Interviewer: The target is a DUF4377 domain-containing protein from Flavobacteriales.

Its sequence, possibly one domain of the protein, is: MKRPLHVLVLVFSLSLFFSCDDVFDCLIFSKEPELPNKAFKLGSLNSYYYDEFDAEIKNEPRDNDYGYEFDIEGTLPIGIEAYSDFRTFYLEGIPEEAGEFTFTVYVYVDPPLNYNPDTDSYEEDMCLTWTSKAYTLFINP

The starting nanobody, numbered sequentially along the chain, is: DVQLVESGGGLVQPGGSLRLSCAASESLSDIVLVAWYRQGPGEQRELVAVIFRKGGTSYADSVKGRFTISRDNAKNMVYLLMSNLRPEDTAVYYCNRVGATPWGQGTQVTVSS

Predicted starting complex, target first:
């Protein structure tokens, strides 16, 4: 049974709706990792420093069901290192340099797979699995 | 400054495969995030695949399952293995650090019978 234009248009439209790349879902209800607007505490030369933030998943109450991996680009003062623990990124150490230090934090997340009983399959319900944000650390002399 | 130069494009038949290469001028291990982008005729440049220094990857849904991004930090190379190519994959492909300018010249991929 062949229907000319109506069938082709309908099939094309349905394909757009059922894609994990569904633009509508990604524009309105997107789940994506989020790094906060964080002002790191002012540090002091030769004094112990610690500060942290948590990554979040936008539009997702189950932030704890994800895997998280952090990386950074840029500069940190000698004596300060970046670490992560689960959802938490933190800076810790005793700075041996004063000044202004700018760096970019990257986070990559591993979403949980969800069983979909309507299709009898497992799905990934996330449009974007990474993000980045620039931060600044100030260390007083 | 690390420059990234694309190569490996060409003409391929539908269903075929092609591997693109991206050569870094200096240490790739200093770059956290490298991506392949593509731009078809009259279209905006779109992200195709991303790879993290530590190995995490992300793909546009239009290529997921068909394309594989990889990186060899020791050889300063990033690759895009494209399989089961379709005419809609025809584009100029670009490799760049995410968020960086300028763009290279790209490498043309044409999928046609």
């Amino acid at each position: 049974m062949k229907r000319p234009l109506h069938v082709l248009v309908l099939v094309f439209s349905l394909s757009l709706f059922f894609s994990c790349d569904d633009v509508f879902d990604c524009l309105i209800f997107s789940k994506e990792p989020e790094l906060p607007n964080k002002a790191f505490k002012l540090g002091s030369l030769n004094s112990y420093y610690y500060d942290e933030f948590d990554a979040e998943i936008k539009n997702e109450p189950r932030d704890n069901d994800y895997g998280y991996e952090f990386d950074i680009e840029g500069t940190l003062p000698i004596g300060i290192e970046a670490y992560s623990d689960f959802r938490t990124f933190y800076l810790e150490g005793i700075p041996e340099e004063a000044g202004e230090f700018t760096f970019t934090v990257y986070v990559y997340v591993d979403p949980p797979l969800n069983y979909n009983p309507d299709t009898d399959s497992y799905e990934e319900d996330m449009c974007l699995t990474w993000t980045s944000k620039a931060y600044t650390l100030f260390i007083n002399p | 400054d690390v420059q990234l130069v694309e190569s490996g494009g060409g003409l391929v038949q539908p269903g075929g495969s092609l591997r693109l290469s991206c050569a870094a001028s200096e240490s790739l291990s200093d770059i956290v995030l490298v991506a392949w982008y593509r731009q078809g005729p009259g279209e905006q440049r779109e992200l195709v695949a991303v790879i993290f220094r530590k190995g995490g990857t992300s793909y546009a849904d239009s290529v997921k399952g068909r394309f594989t991004i990889s990186r060899d930090n020791a050889k300063n190379m990033v690759y895009l293995l494209m399989s089961n190519l379709r005419p809609e994959d025809t584009a100029v492909y670009y490799c760049n650090r995410v968020g960086a300018t300028p763009w290279g010249q790209g490498t043309q991929v044409t999928v046609s019978s």

Designer: Every structure and binding effect here is a computed prediction, not a measurement.

Interviewer: What happens with Leu33 to Ser in CDR1, plus Gly56 to Ser and Ser58 to Lys in CDR2?

Designer: That is predicted to diminish binding sharply, so the starting design stays the template. There, Leu33 rests against the target's Tyr106 and Trp130, Gly56 grazes its Tyr108, and Ser58 hydrogen-bonds to its Thr129. The variant has no reliable pose. Losing leucine's hydrophobic surface is a plausible cause, but the swaps can't be separated.

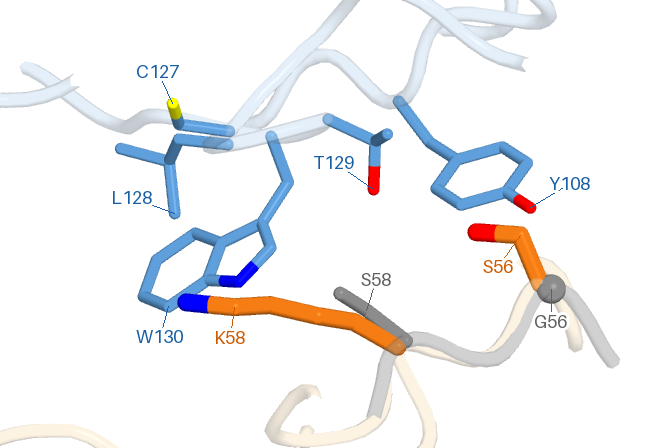
Ser58 to Lys and Gly56 to Ser, overlaid on the earlier pose near target Tyr108, Thr129 and Trp130, with old side chains gray, new ones orange and target residues blue. These views use one predicted model apiece and draw its polar contacts as dashes; the text goes by what most predictions agree on, which may be fewer bonds.

Interviewer: And Asp30 to Asn, in CDR1?

Designer: Predicted binding is essentially unchanged, and the template keeps Asp30. Either side chain only brushes the target's Glu73, which may be why removing the negative charge matters so little.

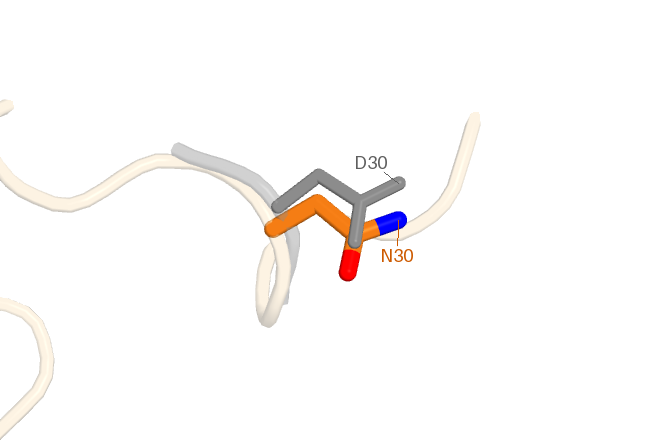
Asp30 to Asn, with no target residue close enough to draw.

Interviewer: What about Leu33 to Lys alone?

Designer: This swap is predicted to diminish binding greatly, and Leu33 stays. No dependable pose remains. Leucine lies against the rings of the target's Tyr106 and Trp130, and putting a charge into that hydrophobic contact is probably costly.

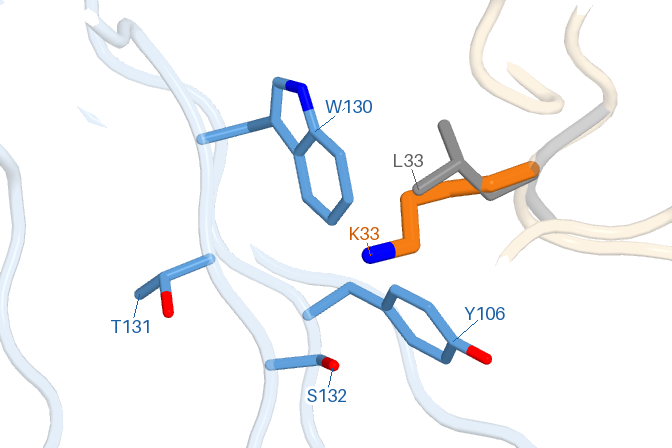
Leu33 to Lys, overlaid on the earlier pose beside target Tyr106 and Trp130.

Interviewer: How does Gly56 to Tyr fare?

Designer: It is predicted to boost binding, and this variant becomes the template. Glycine hardly reaches the target's Tyr108, whereas tyrosine packs against both Tyr108 and Trp130 and hydrogen-bonds to the target's Thr129. The binder's Thr57 loses its backbone hydrogen bond to Tyr108, but the added aromatic surface seems to outweigh that.

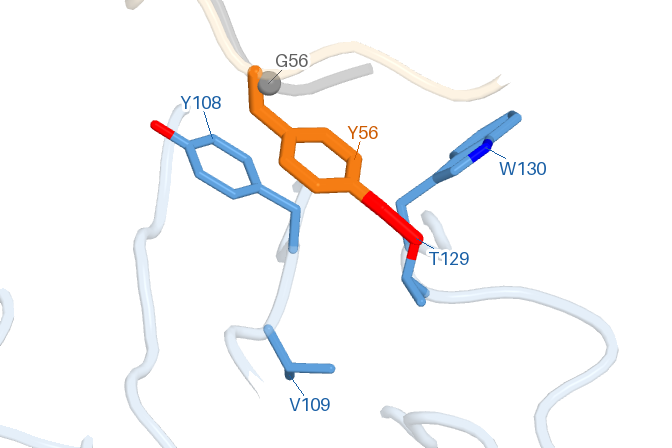
Gly56 to Tyr, with target Tyr108, Thr129 and Trp130.

Interviewer: Next door in CDR2, what does Thr57 to Ala do?

Designer: It leaves predicted binding about level, so the template holds. Threonine has no lasting contact here, and alanine just skims the target's Tyr108. The pose shifts, though: the binder's Tyr56 leaves the target's Thr129 and Trp130 to pack against and hydrogen-bond with its Glu69. The exchange appears roughly even.

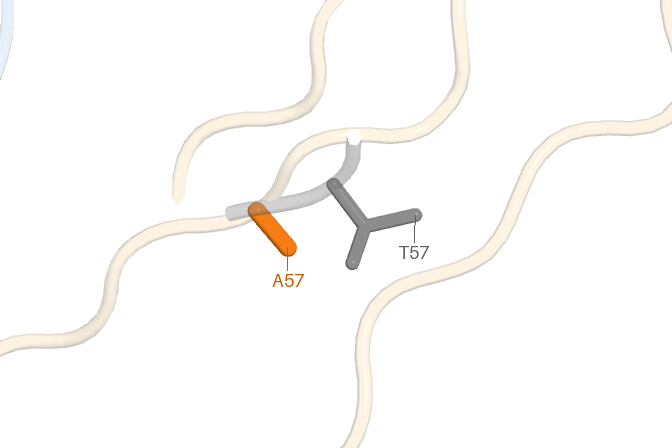
Thr57 to Ala, with no target residue within drawing range.

Interviewer: Suppose Asp30 to Asn comes with Phe52 to Leu and Tyr56 to Ser, both in CDR2?

Designer: Together they are predicted to diminish binding severely, and none is kept. The variant can't be placed with confidence. In the template, Phe52 packs against the target's Tyr106, Tyr108 and Trp130, and Tyr56 shares the latter two. Since Asn30 alone is neutral in the starting design, removing the two rings is the likelier cause.

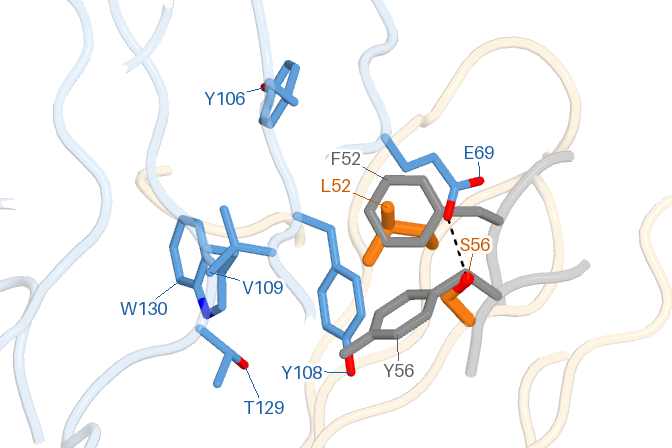
Tyr56 to Ser and Phe52 to Leu, near target Tyr106, Tyr108 and Trp130.

Interviewer: What of Asp30 to Glu and Val32 to Ala in CDR1, with Tyr56 to Arg?

Designer: The set is predicted to diminish binding, so Tyr56 remains in the template. Glu30 still only grazes the target's Glu73. Ala32 keeps valine's contacts with the target's Asp71, Glu73 and Tyr106, including the backbone hydrogen bond to Glu73. Arg56 stays against the target's Tyr108 but trades Trp130 and Thr129 for salt bridges with Glu69 and Asp110. The binder's Thr57 regains its bond to Tyr108, while its Lys54 loses one to the backbone of the target's Phe70. These mixed changes don't single out a cause.

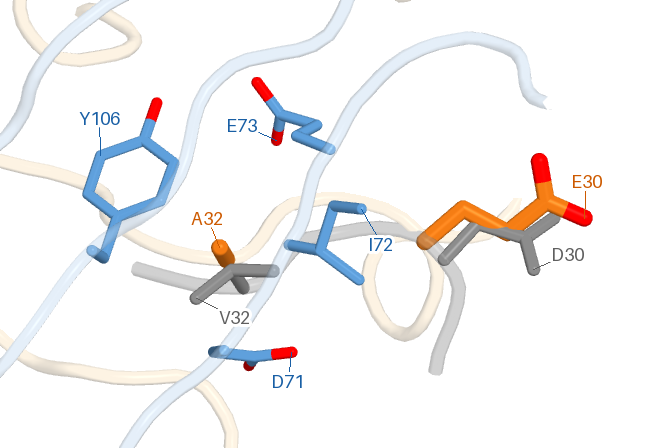
Val32 to Ala and Asp30 to Glu, beside target Asp71, Glu73 and Tyr106.

Interviewer: Take Arg53 to Asn in CDR2, Tyr56 to Trp, and Val98 to Leu in CDR3.

Designer: The prediction is sharply diminished binding, and the template stands. No trustworthy pose emerges. Arg53 forms a salt bridge with the target's Asp71, which neutral asparagine cannot do. The other swaps add bulk where Tyr56 packs and Val98 lightly touches the target's Trp130, so crowding could contribute too.

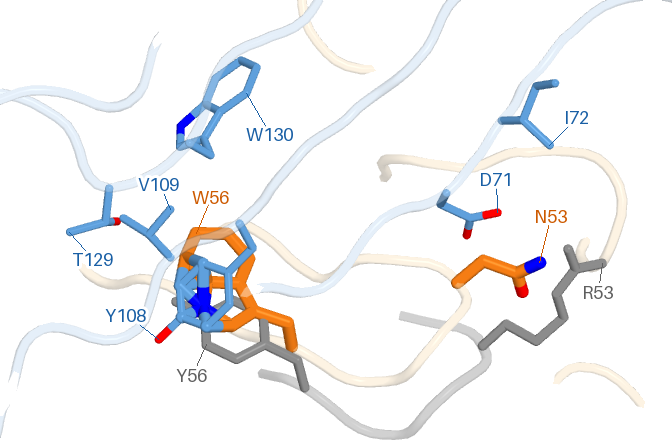
Tyr56 to Trp and Arg53 to Asn, with target Asp71, Tyr108 and Trp130.

Interviewer: And Leu33 to Ser, Val50 to Leu in CDR2, and Tyr56 to Asp?

Designer: These are predicted to diminish binding heavily, and all are dropped. The three original residues all pack against the target's Trp130. Two become small and polar while the third grows, which could spoil that hydrophobic cluster, though there is no reliable pose to check.

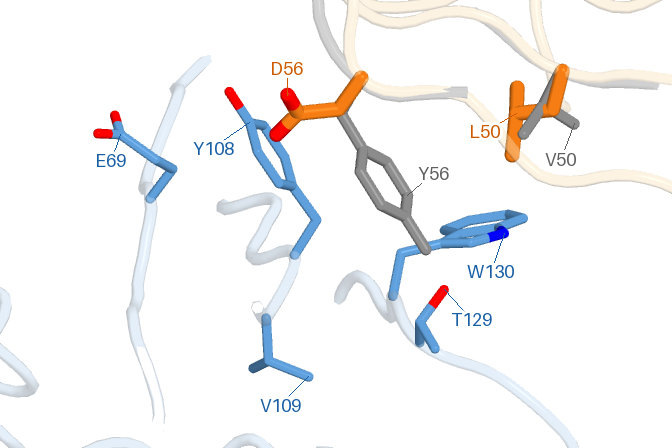
Tyr56 to Asp and Val50 to Leu, overlaid on the earlier pose near target Glu69, Tyr108 and Trp130.

Interviewer: What about Asp30 to Gln and Ile31 to Glu in CDR1, with Arg97 to Met in CDR3?

Designer: Binding is predicted to be much diminished, and the template is unchanged. Its Asp30 and Ile31 sit at the edge of the target's Glu73, with which Arg97 forms a salt bridge. The variant removes that positive partner and moves a negative charge to position 31. Either might explain its failure to settle into a clear pose.

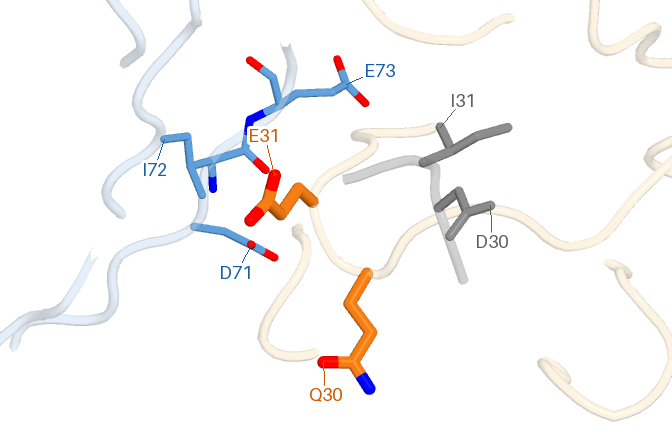
Ile31 to Glu and Asp30 to Gln, overlaid on the earlier pose by target Asp71, Ile72 and Glu73.

Interviewer: How about Phe52 to Leu, Tyr56 to Trp and Arg97 to Tyr?

Designer: This combination is predicted to diminish binding steeply, so it is set aside. Its pose is uncertain. It gives up Phe52's ring among the target's aromatics and Arg97's charge opposite the target's Glu73, while enlarging position 56. Any of these could be responsible.

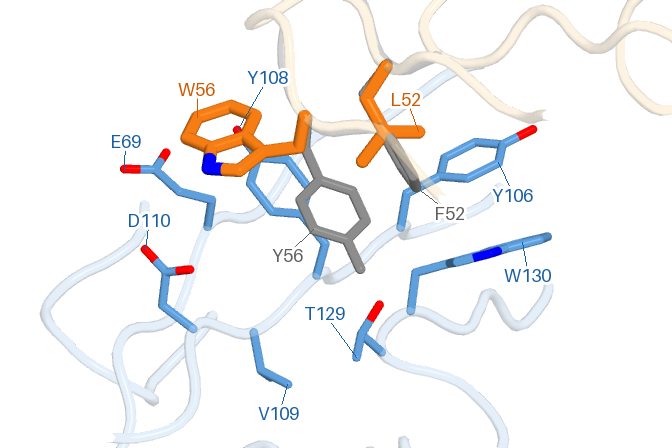
Tyr56 to Trp and Phe52 to Leu, overlaid on the earlier pose among target Tyr106, Tyr108 and Trp130.

Interviewer: And Val32 to Tyr, Leu33 to Trp and Tyr56 to Asn?

Designer: They are predicted to diminish binding by a wide margin, and none carries forward. Val32 and Leu33 already lie against the target around its Tyr106, so large rings may not fit, and Asn56 lacks tyrosine's packing surface. Without a credible pose, that remains an inference.

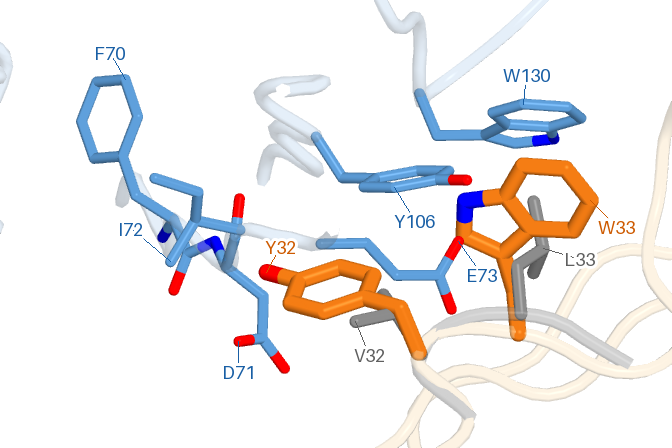
Val32 to Tyr and Leu33 to Trp, overlaid on the earlier pose near target Asp71, Glu73, Tyr106 and Trp130.

Interviewer: What comes of Tyr56 to Lys, Thr57 to Ala, and Gly99 to Asp in CDR3?

Designer: This variant is predicted to boost binding, and all three swaps enter the template. Lys56 gives up tyrosine's contacts with the target's Trp130 and Thr129, but still packs against its Tyr108 and gains a salt bridge to its Asp110. A long carbon chain ending in a positive charge suits a ring beside an acid. Ala57 only skims Tyr108, and position 99 has no persistent contact before or after. Lysine is the obvious candidate, but this variant doesn't isolate it.

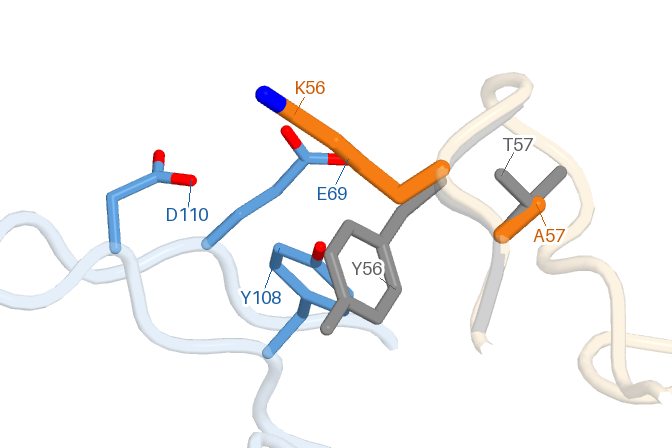
Tyr56 to Lys and Thr57 to Ala, with the old binder overlaid on the new pose near target Glu69, Tyr108 and Asp110.

Interviewer: From there, what about Asp30 to Phe, Leu33 to Met and Asp99 to Ser?

Designer: They are predicted to diminish binding, and the template stays. Phe30 merely brushes the target's Glu73, Ser99 stays clear of the target, and Met33 keeps leucine's partners, Tyr106 and Trp130. However, the pose shifts, and the binder's Phe52 slips from the target's Tyr106 to its Val107. That lost ring contact may matter, whichever swap causes it.

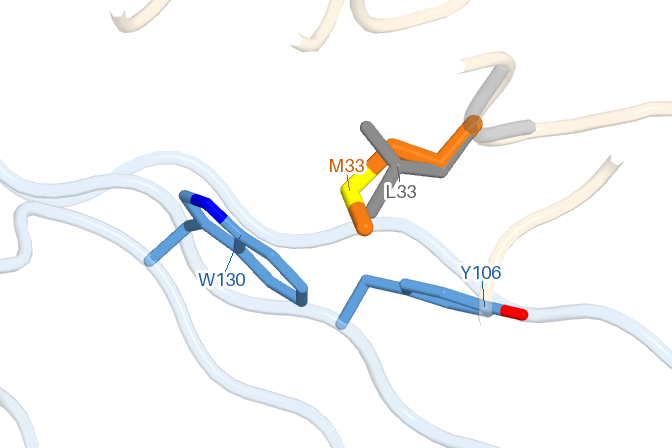
Leu33 to Met, with the old binder overlaid on the new pose beside target Tyr106 and Trp130.

Interviewer: And just Leu33 to Ile?

Designer: That too is predicted to diminish binding, so leucine stays. Isoleucine still packs against the target's Tyr106 and Trp130, but the binder's Phe52 again loses Tyr106. Isoleucine branches closer to the backbone, which suggests that shape matters here as well as hydrophobicity.

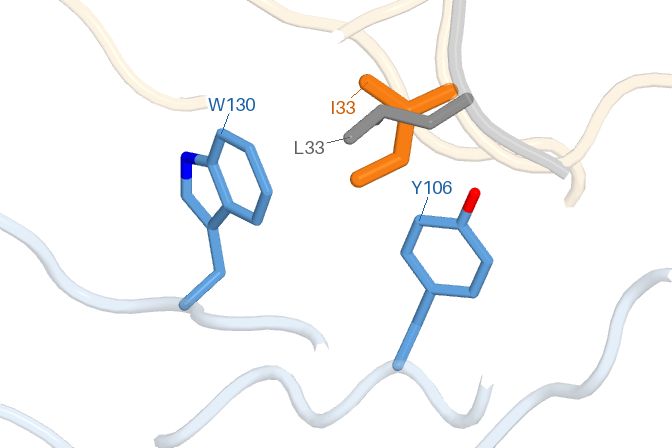
Leu33 to Ile, against target Tyr106 and Trp130.

Interviewer: What does Val32 to Leu do?

Designer: It is predicted to diminish binding drastically, and Val32 is retained. Valine nestles against the target's Asp71, Glu73 and Tyr106, with its backbone hydrogen-bonded to Glu73. Leucine yields no convincing pose. Since alanine preserves those contacts in an earlier variant, limited room is a reasonable explanation.

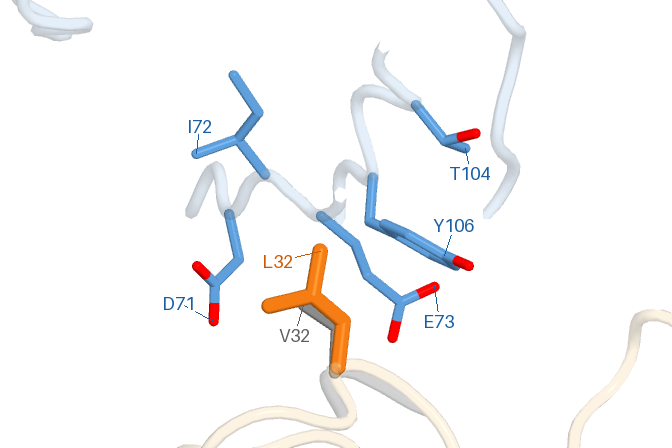
Val32 to Leu, overlaid on the earlier pose near target Asp71, Glu73 and Tyr106.

Interviewer: Consider Asp30 to Phe, Lys56 to Asp and Asp99 to Asn.

Designer: Strongly diminished binding is predicted, and the template is kept. The pose is unresolved. Positions 30 and 99 make little or no contact, whereas Lys56 pairs with the target's Asp110. Aspartate would turn that attraction into repulsion, making it the main suspect, though not a proven one.

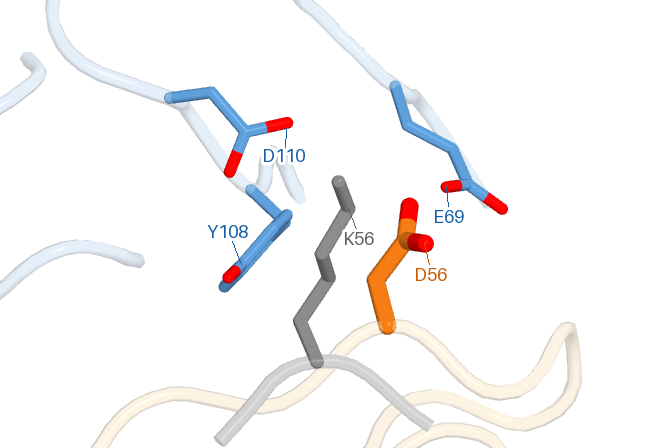
Lys56 to Asp, near target Glu69, Tyr108 and Asp110.

Interviewer: And Lys56 to Gly by itself?

Designer: This is predicted to diminish binding greatly, so Lys56 stays. Glycine loses the salt bridge to the target's Asp110 and scarcely meets its Tyr108, and the binder's Phe52 comes off the target's Tyr106. With Ala57 and Asp99 still present, this shows that the template's predicted binding depends on the lysine.

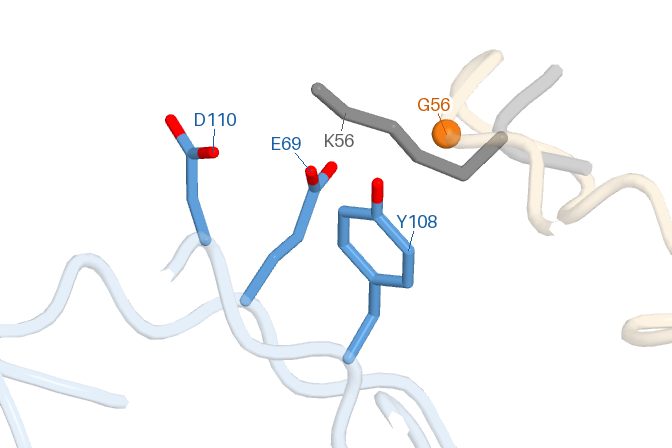
Lys56 to Gly, with target Glu69, Tyr108 and Asp110.

Interviewer: Which design comes out best overall?

Designer: The current template, which differs from the start by Gly56 to Lys, Thr57 to Ala and Gly99 to Asp. It is predicted to boost binding greatly over the start, with moderate confidence in the modelled interface.

Its sequence is: DVQLVESGGGLVQPGGSLRLSCAASESLSDIVLVAWYRQGPGEQRELVAVIFRKGKASYADSVKGRFTISRDNAKNMVYLLMSNLRPEDTAVYYCNRVDATPWGQGTQVTVSS

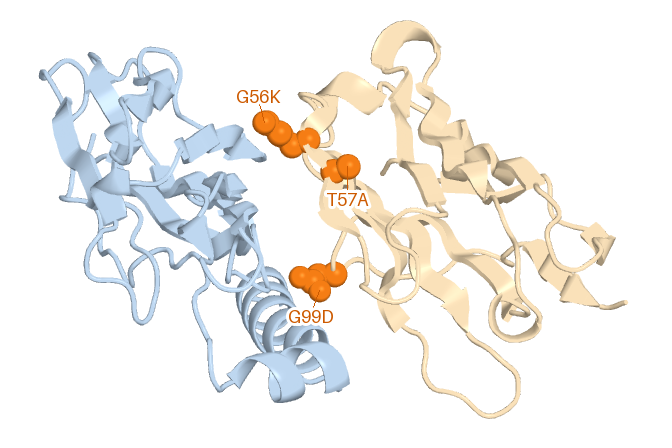
The whole final complex, with the target pale blue, the binder pale orange and the side chains that differ from the start as orange spheres.

Interviewer: So what does this target want from a binder?

Designer: The predictions favor hydrophobic packing on its aromatic patch of Tyr106, Tyr108 and Trp130, with positive charges for the surrounding acids. The binder's Leu33 and Phe52 cover that patch, helped by Val50 and Val98 at Trp130. Leucine outperforms both isoleucine and lysine at 33, and position 32 appears to need something compact, like valine.

Binder position 56 favors a side chain that can pack against the target's Tyr108 and also make a polar contact. Tyrosine does that, and the best design uses lysine to reach the target's Asp110. Charge may not be enough, since the variant carrying arginine there falls short.

The binder's Arg53 and Arg97 pair with the target's Asp71 and Glu73 and look worth keeping, although neither is swapped alone. Binder positions 30, 57 and 99 contribute little direct contact. The predictions argue against extra bulk at 32, charge at 33, glycine or probably an acid at 56, and swaps that pull Phe52 away from the target's Tyr106.